Researcher: The target is the molybdopterin synthase sulfur carrier subunit from Leptospira wolffii: MNIELYCFAAMKDYFPARDSLSLEKVETVADLRNHLAVLKPDSSDLLRLCRFAINHTIVADEVKLFDGATVAVLPPSSGG

The starting binder is a nanobody: QVQLQESGGGLVQAGGSLRLSCAASGISISTGLLAWYRQTPGKQRERIAIISNTGLTNYVDSVKGRFTISRDDAKNTMYLQMNSLIPEDTAVYYCNLNNILGPGGEDFWGRGTQVTVSS

Predicted structure:
């Protein structure tokens, strides 16, 4: 399965702002979160706080990925 | 109730090997991110190995090539094979399970097992 990964804000300290990933055995957003945490273990604390979006819609971790999905990794923003 | 129990620690001579086990109860490890940490007195706990639910692994440089993390989801157990041990590996070793179900997932820790490597 291939996806387009977009990383925002502090996640760009660990991953490129845009990257194409070829994934095997990764089915859900939760699987992707765990996959990224292993690729860059120092990002795992930040990843635990991130929300994920598929095609501009925030999704829960149990949601399945699909080939060609556009996935955004959205760390928490500080707000007022 | 969730429990993680390490075993397999002990005293070993430099150059020797140990295999640590971490058995989980009250939770399945099959969807979890699993890690081994170690801590020496006066220092912060250090993550040394990590394994995803799909089997992808990563290691810190100080153990890479000597230690191997693995998981057996059917036995609800993860392992750390430690080879070519050196005195600097002396520490308390902790297993860690992160059961991520979205932001703020739950961390579970074992109580630790002592590994002592004599020169």
């Amino acid at each position: 399965m291939n996806i387009e990964l977009y990383c925002f804000a502090a996640m760009k300290d660990y991953f490129p702002a845009r990257d194409s990933l070829s994934l095997e055995k990764v089915e859900t957003v939760a699987d992707l979160r765990n996959h990224l945490a292993v690729l860059k273990p120092d990002s795992s604390d930040l990843l635990r706080l991130c929300r994920f979006a598929i095609n501009h819609t925030i999704v829960a971790d149990e949601v399945k990925l699909f080939d060609g999905a556009t996935v955004a990794v959205l760390p928490p923003s500080s707000g007022g | 109730q969730v429990q993680l129990q390490e075993s397999g620690g002990g005293l070993v001579q430099a150059g020797g090997s140990l295999r640590l086990s971490c058995a989980a109860s009250g939770i399945s490890i099959s969807t979890g991110l699993l890690a081994w940490y170690r801590q020496t007195p006066g220092k912060q706990r250090e993550r040394i190995a990590i394994i995803s639910n799909t089997g992808l692994t990563n290691y810190v440089d100080s153990v890479k090539g000597r230690f191997t993390i693995s998981r057996d989801d059917a036995k609800n157990t993860m392992y750390l094979q430690m080879n070519s041990l050196i005195p600097e590996d002396t520490a308390v070793y902790y297993c860690n399970l992160n059961n991520i179900l979205g932001p703020g997932g739950e961390d579970f820790w074992g109580r630790g097992t002592q590994v002592t490597v004599s020169s």

Numbering each chain sequentially, without an antibody scheme, how does it sit?

Modeller: Every structure and binding outcome here is computed, not measured. The nanobody lies against a largely helical face. In CDR2, Ile50, Ser52, Leu56 and Asn58 gather around the target's Val38, and Asn53 hydrogen-bonds to the target's Asp31. CDR1's Thr31 bonds to the target's Asn34, and CDR3's Ile100 rests on the target's Arg33. The binder's Arg47 and Asp107 form salt bridges with the target's Asp42 and Arg48, respectively.

Researcher: The first round puts asparagine in place of Leu101 in CDR3. Would you keep it or drop it?

Modeller: Keep it; predicted binding improves, making this the current lead. Leucine only grazes the target's Asp61. Asparagine nestles against the target's Ala30 and hydrogen-bonds to that residue's backbone and to neighbouring Arg33. A small amide probably suits this polar spot because it offers bonds that leucine's side chain cannot.

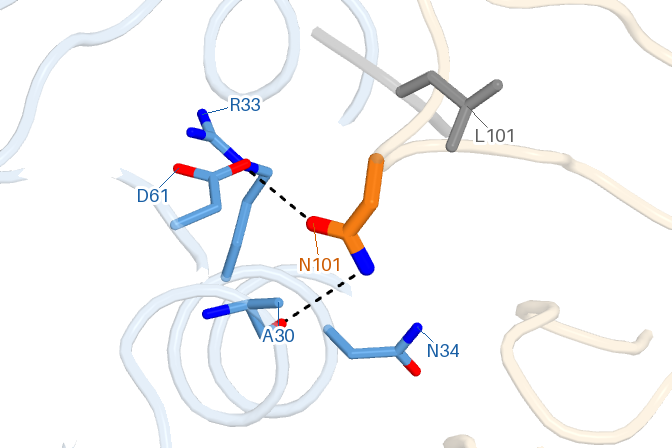
Asparagine in place of Leu101, with the old side chain gray and overlaid on the new pose, the new one orange, and target Ala30, Arg33, Asn34 and Asp61 blue. Each close-up shows one of several predicted models, with close polar atoms joined by dashes; the description keeps to bonds found in a majority of the models.

Researcher: Would tyrosine in place of Asn101 bind any differently from the current lead?

Modeller: Yes, more weakly in the prediction, so asparagine stays. Tyrosine gives up the bonds to the target's Ala30 and Arg33 and only brushes Asp61. Its hydroxyl can hydrogen-bond, but the long, rigid ring probably holds it away from those partners.

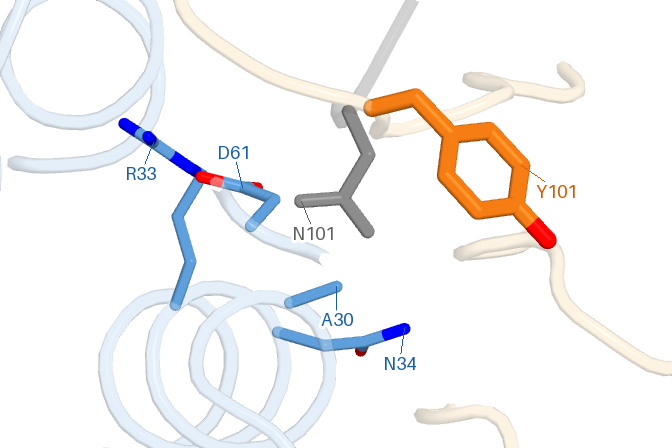
Tyrosine in place of Asn101, with target Ala30, Arg33, Asn34 and Asp61.

Researcher: Will the target be bound less tightly with asparagine in place of Ser52 in CDR2?

Modeller: Yes, less tightly by prediction, and serine stays. Both residues sit against the target's Asn34 and Val38, and asparagine adds a bond to the Asn34 backbone. However, the binder's Thr31 and Asn53 lose their bonds to Asn34, and Ile50 comes off Val38. The larger side chain seems to displace its neighbours.

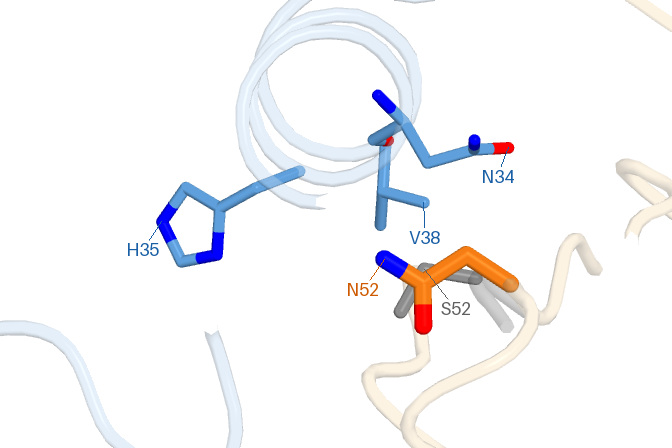
Asparagine in place of Ser52, with target Asn34, His35 and Val38.

Researcher: Is binding impaired by threonine in place of Asn53, next door?

Modeller: Yes, it is predicted to be impaired, so the current lead stands. Threonine keeps the packing and backbone bond with the target's Asn34 but loses the bond to Asp31, perhaps because it is too short. The binder's Thr31 also lets go of Asn34.

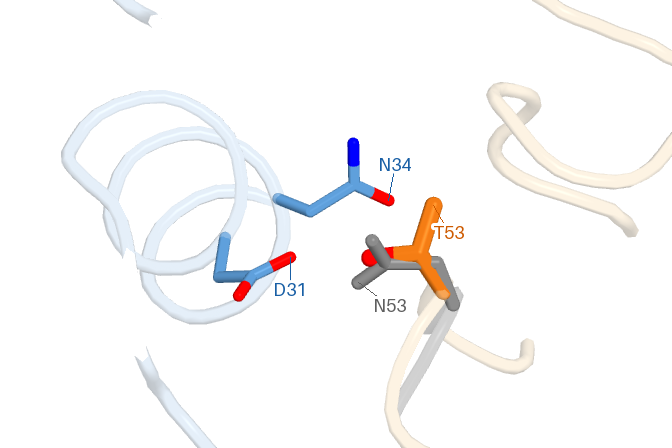
Threonine in place of Asn53, with target Asp31 and Asn34.

Researcher: With glutamine in place of Ile100 and tryptophan in place of Asn101, does the binder become less sticky toward the target?

Modeller: Yes, less sticky as modelled, and neither is kept. Isoleucine in the current lead lies against the target's Ser44 and Arg48, whereas glutamine finds no lasting partner. Tryptophan spreads across the target's Arg33, Asn34, Ala37 and Arg48 and bonds to Asn34, but gives up asparagine's bonds to Ala30 and Arg33. Either mutation could be responsible.

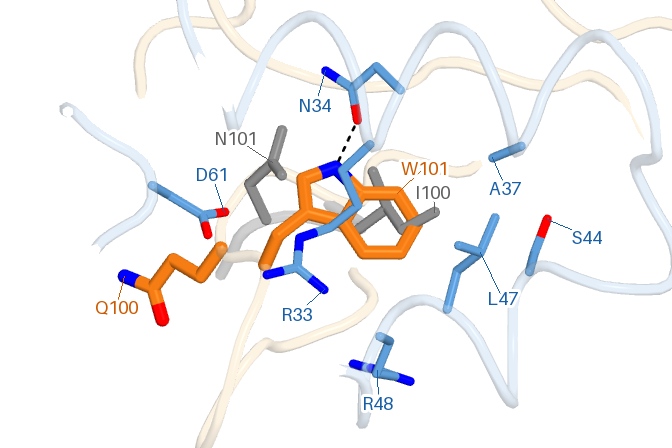
Glutamine in place of Ile100 and tryptophan in place of Asn101, with target residues including Arg33, Asn34, Ala37 and Arg48.

Researcher: Does methionine in place of Asn98 in CDR3 make the binder less effective?

Modeller: No, it is predicted to bind more effectively and becomes the current lead. Asn98 has no consistent contact, while methionine reaches the target's Ser44. The binder's Ile100 shifts from Ser44 toward the target's Asn34, and Asn101 loses its bond to the target's Arg33. The longer, flexible nonpolar chain plausibly fills space that asparagine leaves open.

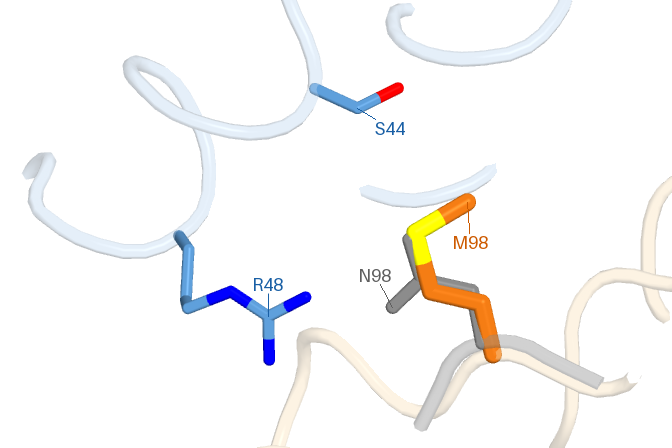
Methionine in place of Asn98, with target Ser44 and Arg48.

Researcher: Would you keep or drop glycine in place of the binder's Leu33 in CDR1?

Modeller: Drop it; predicted binding suffers badly. Leucine leans on the target's Asn34, which glycine hardly reaches, and the binder's Thr31 loses its bond there too. Removing the side chain may leave a gap and loosen the loop.

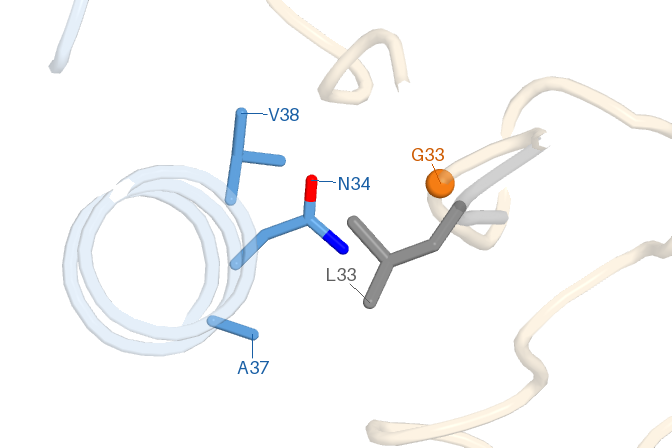
Glycine in place of Leu33, with target Asn34, Ala37 and Val38.

Researcher: Would aspartate in place of Asn99 in CDR3 bind any differently from the current lead?

Modeller: Yes, more weakly in the model, so it is set aside. Asparagine skims the target's Arg48. Aspartate gains a backbone hydrogen bond to it, but no salt bridge. These contacts don't explain the decline.

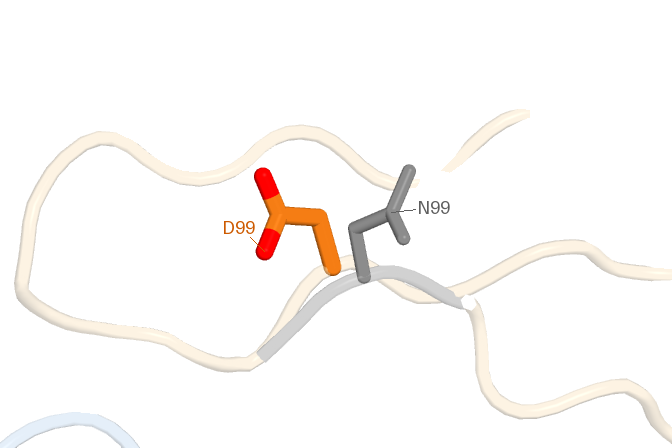
Aspartate in place of Asn99, with no target residue near enough to draw.

Researcher: Will the target be bound less tightly with serine in place of Ile100?

Modeller: Yes, the prediction is looser binding, so isoleucine stays. It packs against the target's Arg33, Asn34 and Arg48. Serine trades that for hydrogen bonds to the target's Arg33 and Asp61, while the binder's Asn101 stops packing against Ala30. Nonpolar bulk seems to be worth more here than the new bonds.

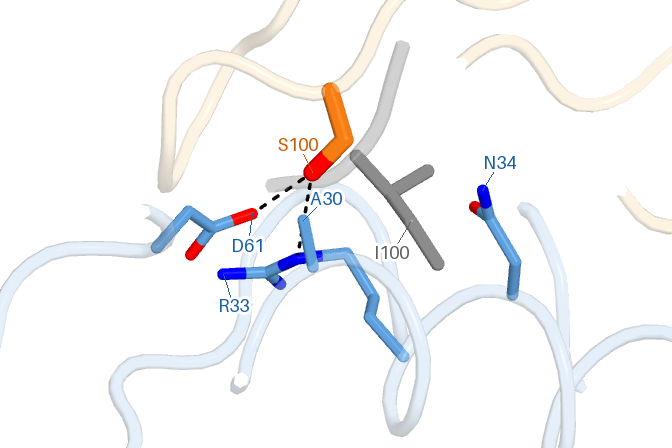
Serine in place of Ile100, the old binder overlaid on the new pose, with target Ala30, Arg33, Asn34 and Asp61.

Researcher: Now that the current lead has Met98, is binding impaired by asparagine in place of Ser52?

Modeller: Yes, severely impaired in the prediction, and it is dropped. Serine here rests on the target's Val38. Asparagine adds packing and a bond with the target's Asn34, but again the binder's Thr31 and Asn53 lose their bonds to that residue. The repeat supports the idea that this spot needs a small side chain.

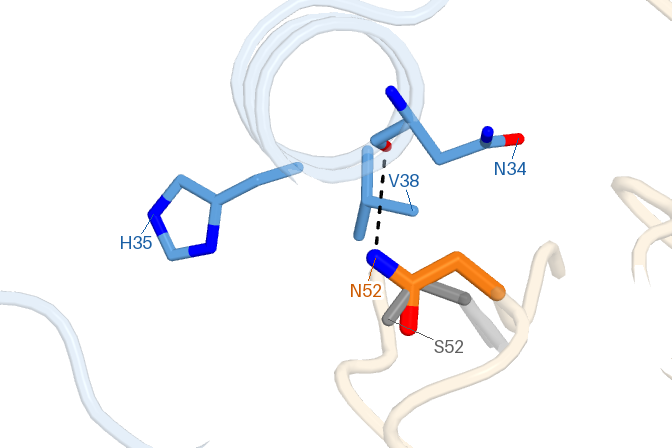
Asparagine in place of Ser52 in the Met98 design, with target Asn34, His35 and Val38.

Researcher: Does the binder become less sticky with aspartate in place of both Asn99 and Gly102 in CDR3?

Modeller: Yes, it is expected to be far less sticky, so the current lead holds. Asn99 has only a glancing contact with the target's Arg48, and Gly102 no regular partner. Both aspartates merely skim Arg48. Meanwhile, the binder's Thr31 and Asn53 lose bonds to the target's Asn34, and Ser52 leaves Val38. Asp99 is unfavorable alone, but this round cannot show what Asp102 does by itself.

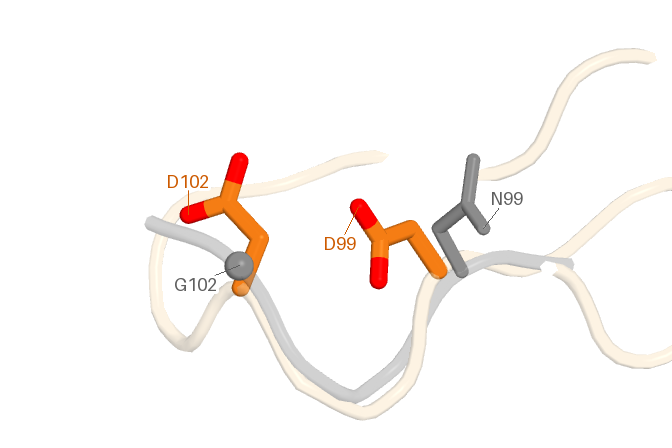
Aspartate in place of Asn99 and Gly102, with no target residue near enough to draw.

Researcher: Does valine in place of Ile100 make the binder less effective?

Modeller: Yes, less effective at binding by prediction, and it is not kept. Valine is just one carbon smaller, yet isoleucine's packing on the target's Arg33, Asn34 and Arg48 gives way to faint contacts with Ala30, Arg33, Asn34 and Asp61. Being nonpolar is apparently not enough without the reach.

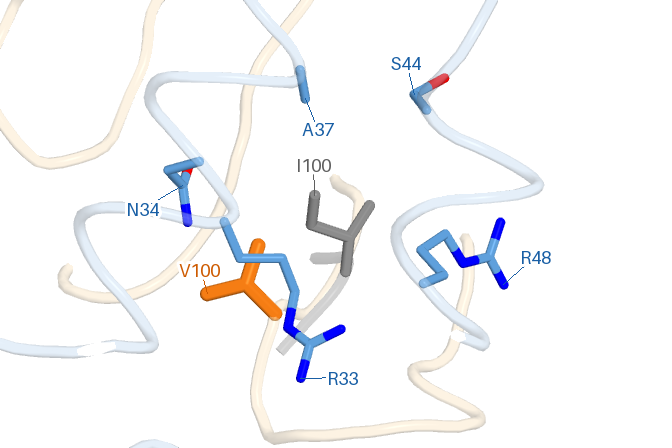
Valine in place of Ile100, with target Arg33, Asn34, Ala37, Ser44 and Arg48.

Researcher: Would you keep or drop arginine in place of the binder's Leu33 together with lysine in place of Asn53?

Modeller: Drop them; predicted binding is much worse. In the current lead, both positions meet the target's Asn34, and Asn53 also bonds to Asp31. The variant has no reliable pose, so its contacts can't be read. Long, positively charged side chains may crowd this patch, though neither can be singled out.

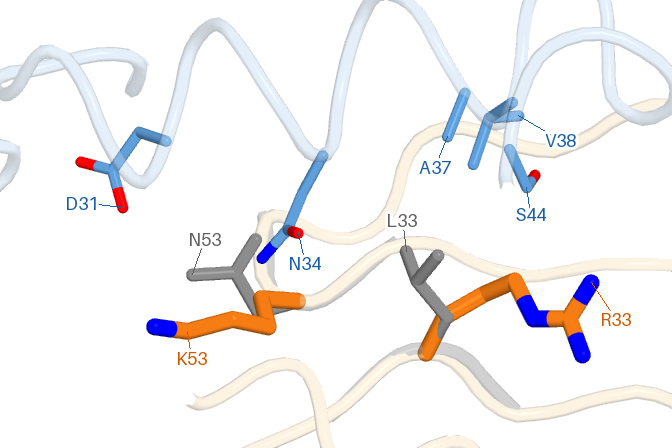
Arginine in place of Leu33 and lysine in place of Asn53, overlaid on the earlier pose, with target residues including Asp31 and Asn34.

Researcher: Would serine in place of both Ile50 and Leu56 in CDR2 change binding?

Modeller: Yes, it is predicted to be far weaker, so both are discarded. Ile50 covers the target's Val38 and Pro41, and Leu56 covers His35, Val38 and Leu39. With the serines, no dependable pose emerges. Small polar side chains probably cannot shield this greasy patch from water, although the pair hides each one's share.

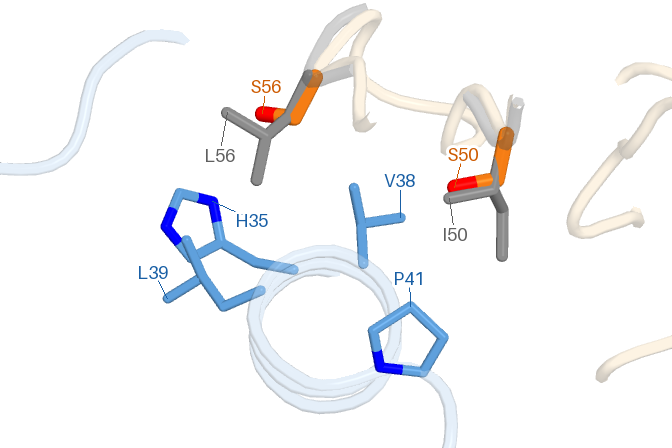
Serine in place of Ile50 and Leu56, overlaid on the earlier pose, with target His35, Val38, Leu39 and Pro41.

Researcher: Will the target be bound less tightly with aspartate in place of both Gly102 and Gly104 in CDR3?

Modeller: No, more tightly in the prediction, and this becomes the current lead. Neither glycine has a lasting contact by now. Asp102 only brushes the target's Arg48, and Asp104 has no steady partner. The binder's Ile100 regains the target's Ser44, while Thr31 and Leu33 loosen from Asn34. Direct contacts don't explain the gain. The aspartates might restrain the loop or attract the target's arginines from a distance, and neither can take the credit alone.

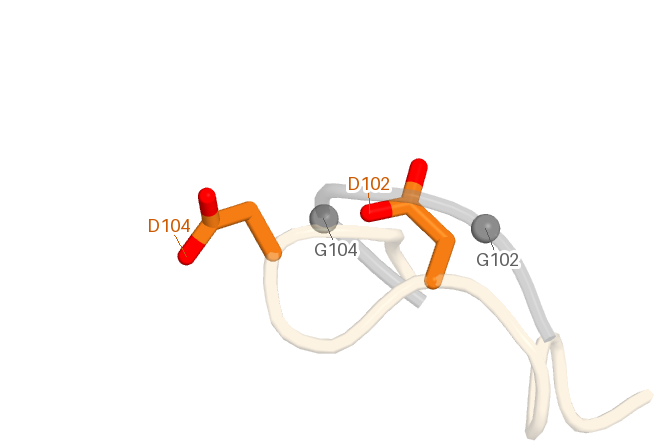
Aspartate in place of Gly102 and Gly104, with no target residue near enough to draw.

Researcher: Is binding impaired by glycine in place of the binder's Leu33 together with methionine in place of Gly105 in CDR3?

Modeller: Yes, heavily impaired as modelled, and neither is carried forward. In the current lead, Leu33 lightly touches the target's Asn34, Ala37, Val38 and Ser44, and Gly105 grazes Arg48. The variant yields no trustworthy pose. Gly33 is the likely culprit, given its earlier result alone, which hints that leucine also supports the binder's own shape. Methionine's effect is unresolved.

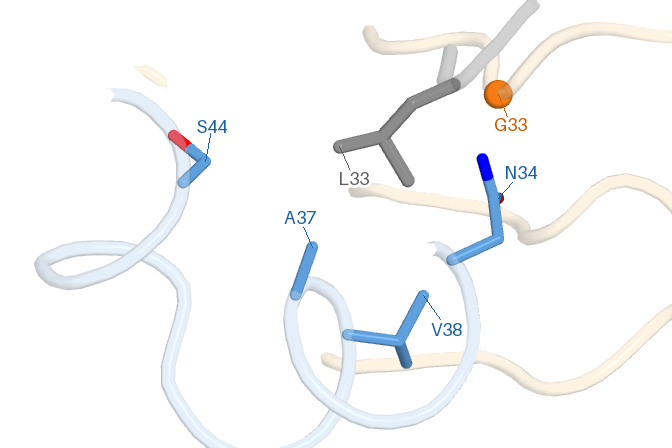
Glycine in place of Leu33, with target Asn34, Ala37, Val38 and Ser44.

Researcher: With alanine in place of Thr57 in CDR2, does the binder become less sticky?

Modeller: No, it is predicted to be about equally sticky, so the current lead is unchanged. Both residues scarcely meet the target's Val38, suggesting that this side chain contributes little.

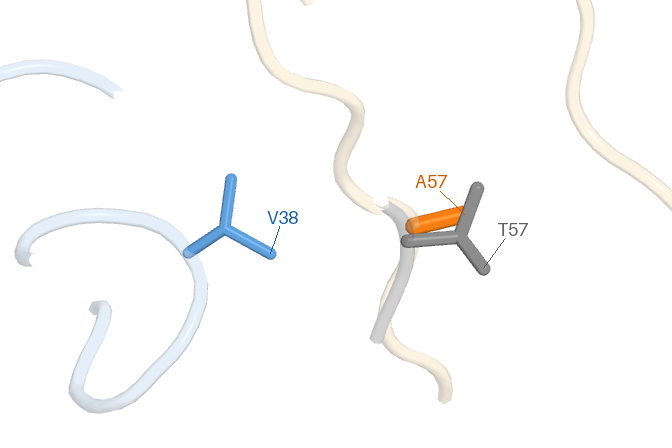
Alanine in place of Thr57, with target Val38.

Researcher: Which design comes out best overall?

Modeller: The one carrying Met98, Asn101, Asp102 and Asp104. It has a confidently modelled interface and is predicted to bind far better than the start.

Its sequence is: QVQLQESGGGLVQAGGSLRLSCAASGISISTGLLAWYRQTPGKQRERIAIISNTGLTNYVDSVKGRFTISRDDAKNTMYLQMNSLIPEDTAVYYCNLMNINDPDGEDFWGRGTQVTVSS

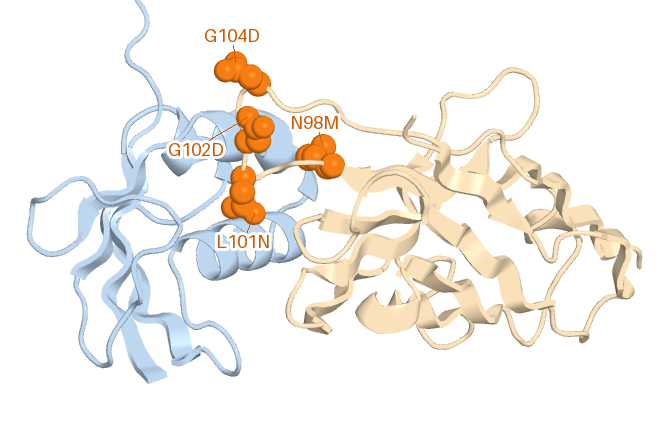
The final complex, with the target pale blue, the binder pale orange and the side chains that differ from the start as orange spheres.

Researcher: So what does this target want from a binder?

Modeller: The predictions favor nonpolar cover over the target's Val38, Leu39 and Pro41, supplied by the binder's Ile50 and Leu56, with a small serine at 52 and leucine retained at 33. Around the target's Ala30, Asp31 and Asn34, they favor compact amides at binder positions 53 and 101. Along the target's Arg33, Ser44 and Arg48, they favor nonpolar side chains with reach, namely Ile100 and Met98. The salt bridges from the binder's Arg47 and Asp107 persist in the best design, though no mutation probes them, and aspartates at 102 and 104 are favored as a pair.

In the binder, the predictions argue against glycine at 33, asparagine at 52, threonine at 53, aspartate at 99, smaller or polar residues at 100 and aromatic rings at 101. They also disfavor paired serines at 50 and 56 and paired positive charges at 33 and 53. A new hydrogen bond seems a poor bargain when it costs packing or displaces a neighbour.